# Fitting a nanobody to a DUF1540 protein

The binding site on this DUF1540 domain-containing protein from Eubacteriales poses a mixed chemical problem. Acidic side chains lie close to hydrophobic ones, and the neighbouring loops offer backbone groups that need hydrogen-bonding partners. A binder has to cover the greasy parts without stranding the polar ones away from water.

The target sequence: MESTSSAVTMCATVLRVCPCELCVCDHENCQQVLVHTDNACCFRVGQQVCIEFSGAMTRSCPPQITADCVRPVNCCC

The starting binder, a 122-residue nanobody: EVQLVESGGGVVQPGGSLRLSCAASGFTFSLHTMYWYRQAAGIERELIASINSRGSTLYVDSVKGRFTISRDNSENTMYLQMNSLRAEDTGLYYCARRRRIEGEVILFEMYWGQGTLVTVSS

The two are predicted to dock like this:
């Protein structure tokens, strides 16, 4: 049950907001990732976020994760 | 074999400064984004700053302008300079690194250090 335990953080910039989904750019390598989350509507394009998830990511195109929690953060840009 | 060892924590008065260090071994430090987290009592561990392999930094609002993250790849060490410390900065400070594991799906996990305690009190 990977959705109930999260020790992994992905820091990212929001590229697109869709119902129950965010497309983000992973800060680690600028990889686009599709993030499934219940609170997608709370974010805006260009917003920096911290995503907590199980650590599992699909090999699809783009890769997908399911967020346990998405929180805004700010960066120096 | 991967080790992250934090140091530099201590007790300081409000408005004071501390410099934390994270000594890394067991991996190619220069290729990895490094993170600082903190954990206050009764609260989940929170990201406070990160620095990628090219030196680009990210800070959360609560520390922006007061904390500076840096790295010295020749010493395999990351630093956190903390200025203008406040009582709410009290907690355990951890350095961390994200690990990727290939399989049927891609699996990420975080390597954590043991933490160094920072106490801000008068």
């Amino acid at each position: 049950m990977e959705s109930t335990s999260s020790a992994v953080t992905m820091c990212a910039t929001v590229l697109r907001v869709c119902p129950c989904e965010l497309c983000v750019c992973d800060h680690e390598n600028c990889q686009q990732v599709l993030v499934h989350t219940d609170n997608a509507c709370c974010f805006r394009v260009g917003q920096q976020v911290c995503i907590e998830f199980s650590g599992a990511m699909t090999r699809s195109c783009p890769p997908q994760i399911t967020a346990d929690c998405v929180r805004p953060v700010n960066c120096c840009c | 074999e991967v080790q992250l060892v934090e140091s530099g924590g201590g007790v300081v008065q409000p408005g004071g400064s501390l410099r934390l260090s994270c000594a890394a071994s067991g991996f190619t430090f220069s290729l990895h984004t490094m993170y600082w987290y903190r954990q206050a009592a009764g609260i989940e561990r929170e990201l406070i700053a990160s620095i990628n392999s090219r030196g680009s930094t990210l800070y959360v609002d609560s520390v922006k302008g007061r904390f500076t993250i840096s790295r010295d790849n020749s010493e395999n060490t990351m630093y956190l300079q903390m200025n203008s410390l406040r009582a709410e900065d009290t907690g355990l400070y951890y350095c961390a690194r994200r690990r990727r594991i290939e399989g049927e799906v891609i699996l990420f996990e975080m390597y954590w250090g043991q933490g160094t305690l920072v106490t801000v009190s008068s």

All structures and binding changes described here were computed, not measured in the lab. Residues are numbered sequentially along each chain, without an antibody numbering scheme.

In the starting model, the binder's CDR3 ran along the target loop from G55 to R59 and, together with CDR1, met the target's acidic D26 and E28. CDR2 and nearby framework residues lay against the target's C-terminal stretch. A script chose the mutations, making each variant from the running best.

## The CDR3 aromatic and the acidic patch

The F108Y change in CDR3 seemed to do nothing for predicted binding, so the starting design stayed. Either ring rested against the target's F53, G55 and M57, and the backbone hydrogen bond to G55 persisted. The added hydroxyl found no partner, and a new salt bridge between binder R98 and target E28 brought no evident benefit.

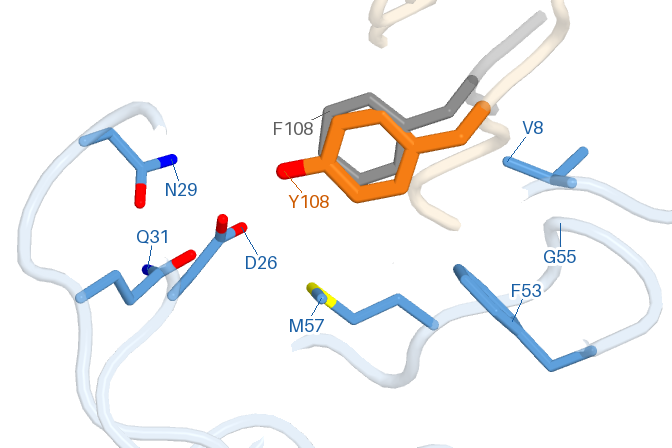
F108Y, with the old side chain in gray, the new one in orange, and target residues including F53, G55 and M57 in blue. Dashes in these pictures mark polar contacts in a single prediction; only those that persist from model to model count as bonds in the text.

T33S in CDR1, when compared with the running best, produced tighter predicted binding and was carried forward. Threonine had hydrogen-bonded to target E28, whereas serine simply lay against it. Meanwhile, binder N52 and R54 gained hydrogen bonds to the backbone of target H27, and binder R98 gained the salt bridge to E28. Removing a methyl group may have let the surrounding loops settle more closely.

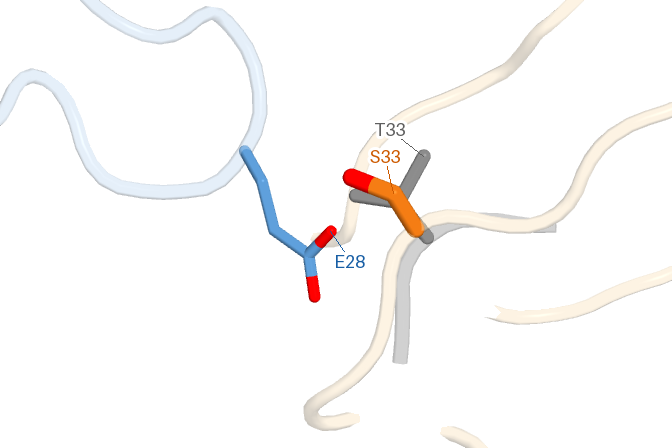
T33S beside target E28.

With R98N in CDR3, the binder was predicted to hold the target far less tightly. Arginine had formed salt bridges with the target's D26 and E28 while leaning on V8. Asparagine is short and neutral, so it probably could neither span that distance nor balance the charge. The variant could not be placed reliably on the target.

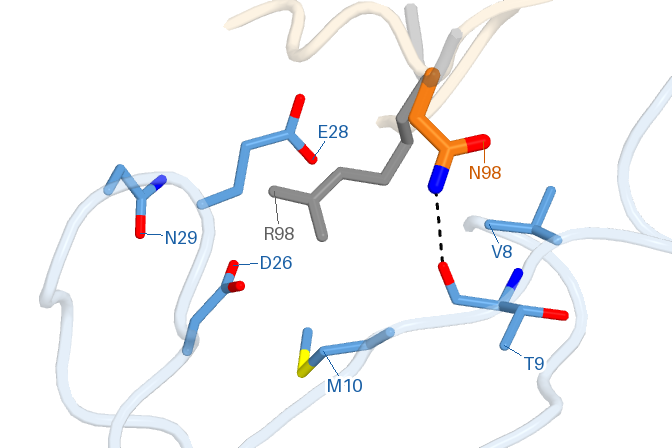
R98N with target V8, D26, E28 and their neighbours.

The R98Y variant's predicted grip was far looser than before, and its position on the target was also uncertain. Tyrosine supplies bulk and a hydrogen-bonding tip but no positive charge, which suggested that size alone could not replace arginine beside the target's acids.

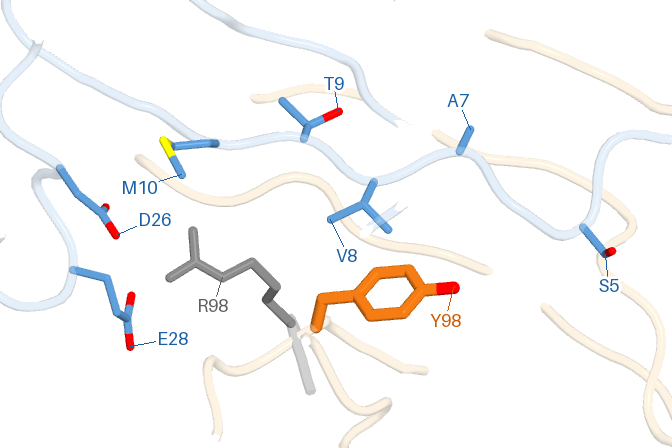
R98Y with target residues including V8, T9, D26 and E28.

The combination of N52Y in CDR2 and Y111V in CDR3 seemed to hurt predicted binding. Binder N52 had hydrogen-bonded to the backbone of target H27. Tyrosine made its own hydrogen bond to H27 and reached target C11, but binder R54 lost its bond to the H27 backbone. Position 111 had no lasting target contact in either form. The larger ring may have disturbed CDR2, though an indirect cost from Y111V was also possible.

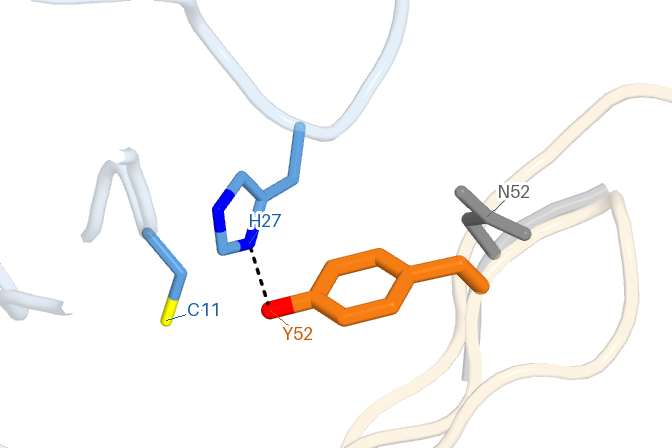
N52Y beside target C11 and H27.

R98Y with R100M, both in CDR3, produced far looser predicted binding than the running best. Binder R100 had only grazed the target's Q31 and M57, and the variant had no dependable bound arrangement. Because R98Y had already been very damaging alone, this said little about methionine at position 100.

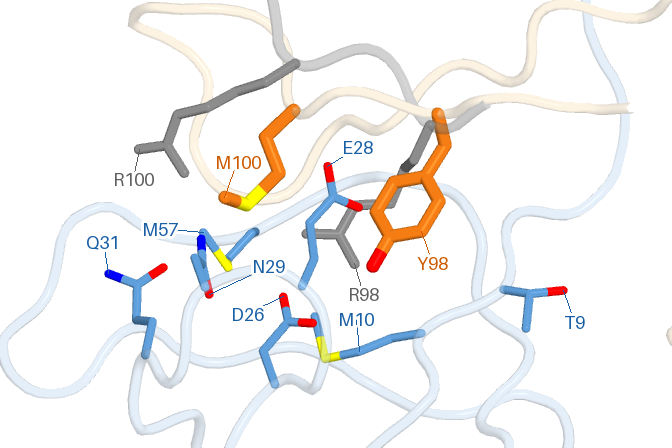
R98Y and R100M laid onto the earlier design's pose, near target D26, E28, Q31 and M57.

## The hydrophobic contacts around target V8 and M57

With T57A in CDR2 and V105I in CDR3, the modelled binder appeared to bind more tightly, and both mutations joined the running best. Binder T57 had made no persistent contact, while alanine brushed the target's N74 and C75. Binder V105 had skimmed the target's M57 and R59, while the longer isoleucine settled against A56. That added hydrophobic contact was a plausible source of gain, but this variant could not separate the two mutations.

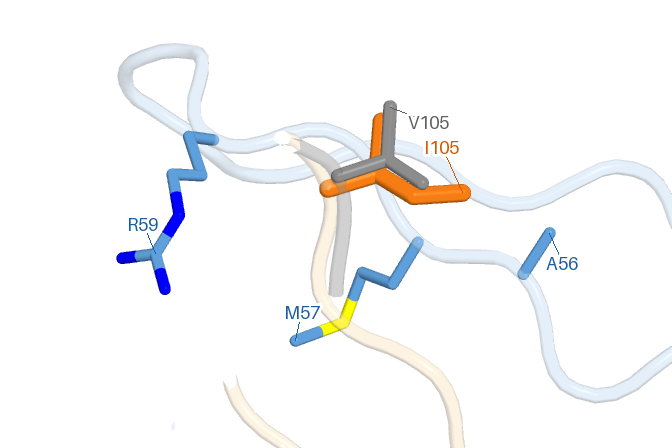
V105I beside target A56, M57 and R59.

The M110A variant's predicted grip was far looser than before. This CDR3 methionine had rested on target V8, and once it was trimmed to a methyl group, the binder could no longer be positioned with confidence. The long side chain probably helped cover a nonpolar spot that binder R98 also touched.

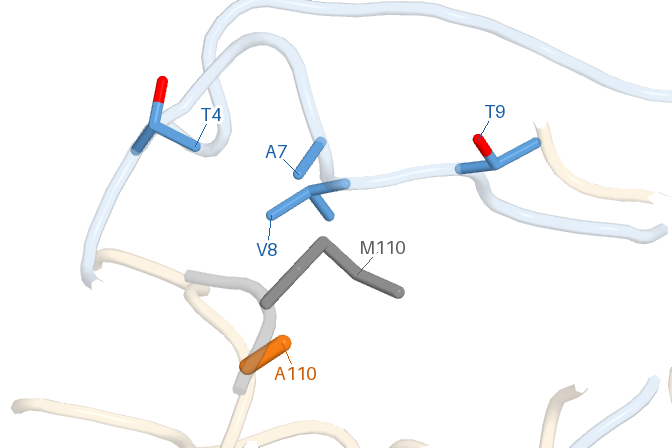
M110A with target T4, A7, V8 and T9.

The paired CDR3 changes I106V and M110R seemed to hurt predicted binding. Valine kept the backbone hydrogen bond and packing with target M57 but no longer reached R59. Arginine traded methionine's contact with target V8 for hydrogen bonds to the backbone of S6 and A7, and binder R98 also came off V8. The new polar bonds apparently did not repay the lost packing, though either mutation could have been responsible.

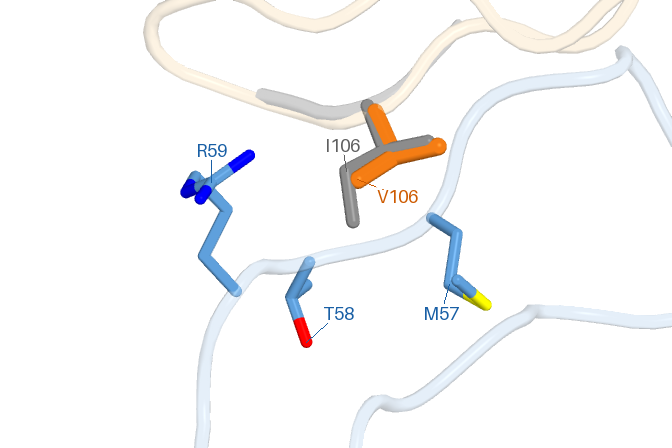
I106V beside target M57, T58 and R59.

L58S in CDR2 with I106M in CDR3 produced far looser predicted binding than the running best. Binder L58 had nestled among the target's C11, H27, Q48, V73 and C75, and the small, polar serine retained only V73. Methionine preserved the contacts of position 106, but binder E102 lost its salt bridge to target R59, and binder F108 left target F53. New hydrogen bonds from binder S33 to target E28 and from binder R98 to the target's T9 backbone did not compensate. The lost leucine packing was a likely contributor, although it was not tested alone.

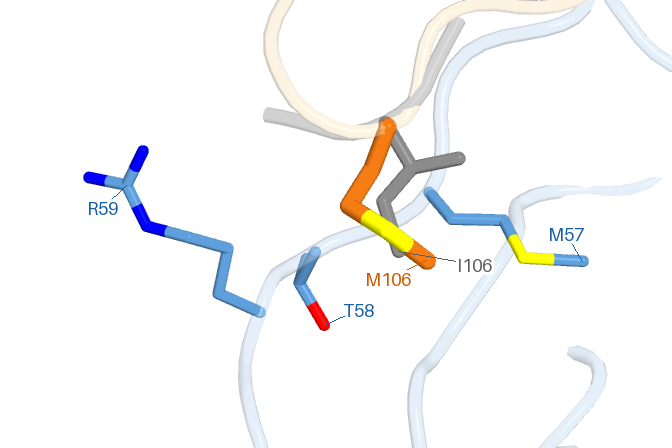
I106M beside target M57, T58 and R59.

With L31N in CDR1 and M110L in CDR3, the binder was predicted to bind less tightly. Position 31 had no regular contact with the target before or after. Leucine at 110 failed to keep methionine's contact with target V8, and binder R98 lost V8 too, although binder L47 picked up target T9. If position 110 caused the decline, methionine's reach and flexibility may have mattered as well as its hydrophobicity.

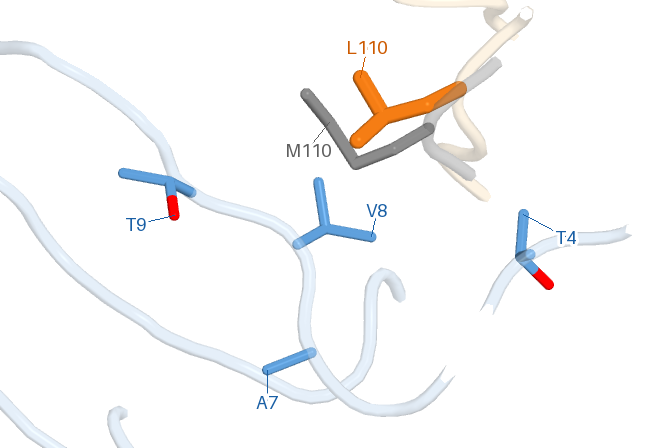
M110L with target T4, A7, V8 and T9.

## The target's C-terminal stretch and central loops

The Y59F variant's predicted grip was about as tight as before, and the running best kept tyrosine. This CDR2 residue bonded to target N74 backbone to backbone, which needed no hydroxyl, and phenylalanine added contact with target C76. Binder S33 lost its contact with target E28, and binder R98 lost its salt bridge there. As with F108Y, that particular bridge did not seem decisive.

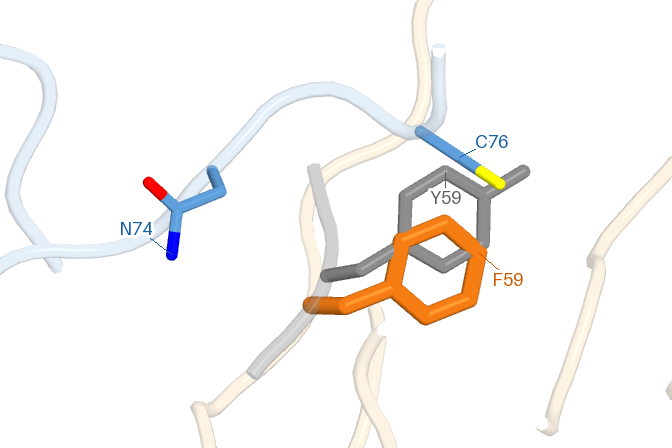
Y59F beside target N74 and C76.

The R98S change in CDR3 seemed to hurt predicted binding badly, leaving no trustworthy picture of the complex. Serine has neither the charge to pair with the target's D26 and E28 nor arginine's long stem to lay against V8. Like asparagine and tyrosine, it pointed to a need for a long, positive side chain here.

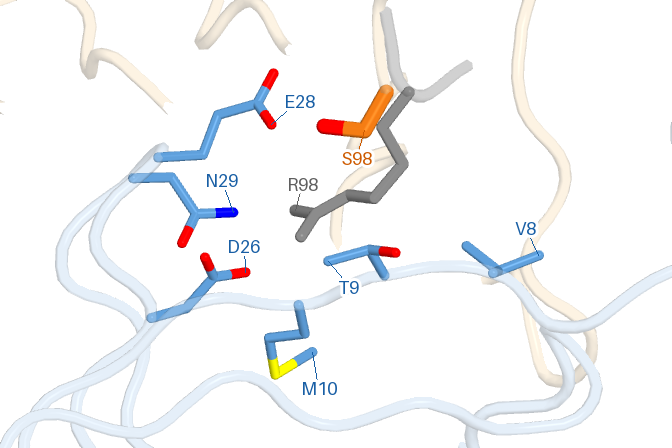
R98S laid onto the earlier design's pose, near target V8, D26 and E28.

L107I in CDR3, when compared with the running best, produced tighter predicted binding and was kept. Leucine had lain against target G55, whereas isoleucine met A56. Branching close to the backbone favors an extended chain, which may have suited a residue whose neighbours both made backbone hydrogen bonds to the target. Elsewhere, the backbone of binder Y59 gained a further hydrogen bond to target N74.

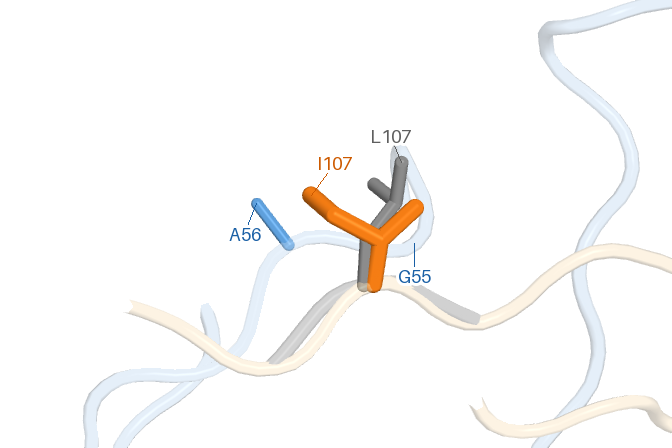
L107I beside target G55 and A56.

With A57T and L58M in CDR2, the modelled binder appeared to bind less tightly. The restored threonine made only glancing contacts, as alanine had. Methionine kept the target's H27, Q48 and V73 and reached C11 and A12, but let go of C75. Binder N52 gained a hydrogen bond to target H27, while binder Y59 lost its recently added bond to target N74. Together, the mutations may have eased CDR2 away from the target's C-terminal stretch.

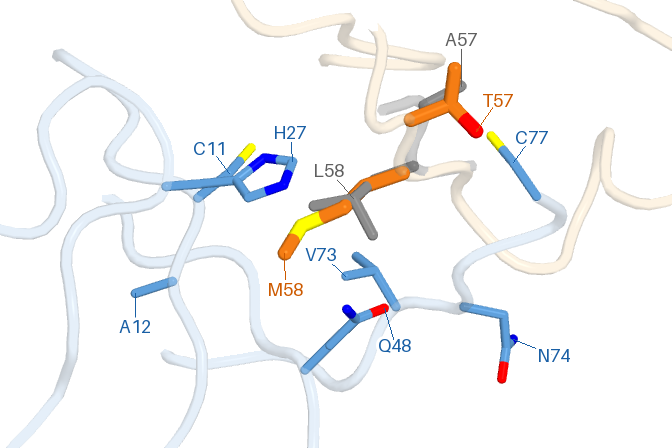
L58M and A57T with target residues including C11, A12, H27, Q48, V73 and N74.

The R100W variant's predicted grip was far looser than before. In CDR3, arginine had only brushed the target's Q31 and M57, and tryptophan made no sustained contact. Binder Y59 again lost its extra bond to target N74, but these small differences did not explain so large a drop. An effect on loop shape or charge was possible.

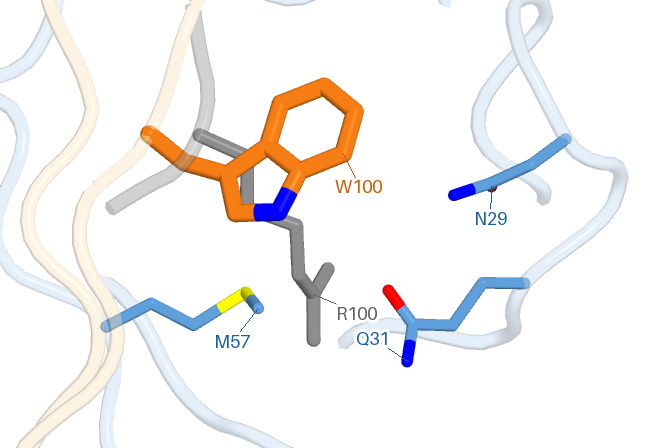
R100W with target N29, Q31 and M57.

The combination of L58F in CDR2 and F108L in CDR3 seemed to hurt predicted binding. Position 58 still met the target's H27, Q48, V73 and C75, and position 108 still met its F53, G55 and M57. The backbone of binder S33 even gained a hydrogen bond to target E28. The contacts did not account for the loss, although swapping flat rings and branched chains could have worsened the fit against the same neighbours.

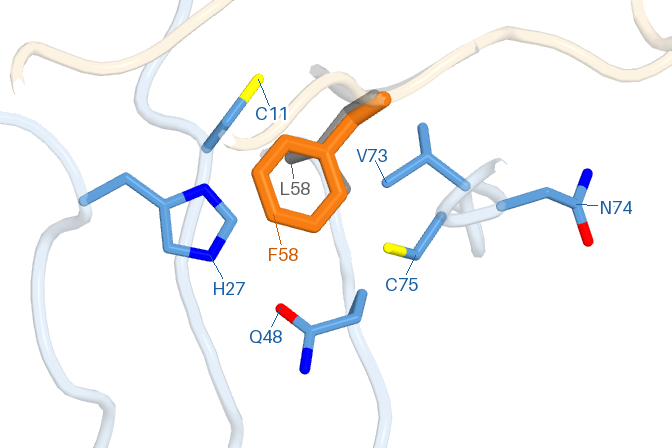
L58F with target residues including H27, Q48, V73 and C75.

## CDR1 and the framework face

S33T with Y35R, both in CDR1, produced far looser predicted binding than the running best. Position 33 stayed against target E28. Binder Y35 had rested on target T9 and hydrogen-bonded to E28, whereas arginine only skimmed C11 and E28. The whole binder shifted, losing the hydrogen bond from its Y37 to target T9 and the contacts of its L47 and L58 with target C50 and C75, respectively. Threonine had been compatible with the original pose, so arginine was the likelier cause of the shift, despite bringing positive charge near an acid.

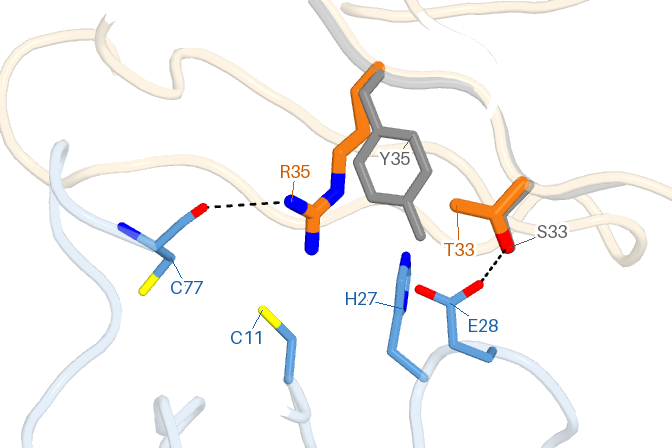
Y35R and S33T, with the old binder laid onto the new pose, near target C11, H27, E28 and C77.

## The whole interface

The best design overall carried T33S, T57A, V105I and L107I. These modest changes added up to far better predicted binding than the start, with moderate confidence in the modelled interface.

Its sequence: EVQLVESGGGVVQPGGSLRLSCAASGFTFSLHSMYWYRQAAGIERELIASINSRGSALYVDSVKGRFTISRDNSENTMYLQMNSLRAEDTGLYYCARRRRIEGEIIIFEMYWGQGTLVTVSS

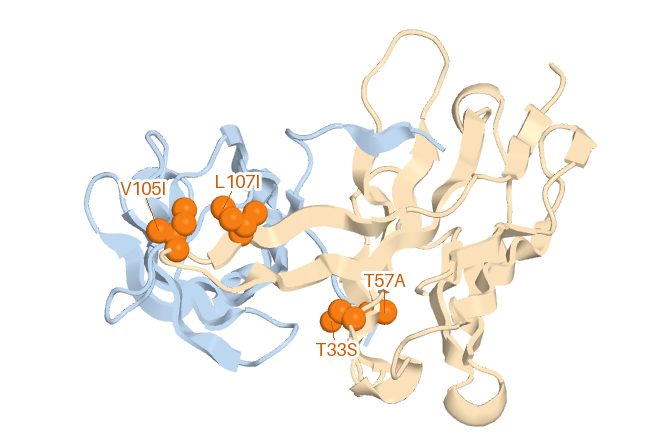
The final complex, with the target in pale blue, the binder in pale orange, and side chains that differ from the start as orange spheres.

Around the target's acidic patch, the predictions favored arginine at binder position 98, pairing with target D26 and E28, and methionine at 110 to help cover target V8. Nearby, they preferred a small serine at binder position 33 and supported keeping Y35, which linked the target's T9 and E28.

Along the target loop from G55 to R59, they favored a hydrophobic CDR3 stretch held by backbone hydrogen bonds, with isoleucines at 105 through 107 and either phenylalanine or tyrosine at 108. At the target's C-terminal stretch, the best combination was binder A57 and L58, with either aromatic at 59. The preferences at binder positions 35, 57, 58, 105 and 106 were less certain because they came only from paired mutations.

The predictions argued most strongly against neutral replacements for binder R98, trimming M110 to alanine, and tryptophan at 100, along with the pairs that put serine at 58 or arginine at 35. They favored preserving the charged and hydrophobic anchors while making small adjustments in size and branching around them.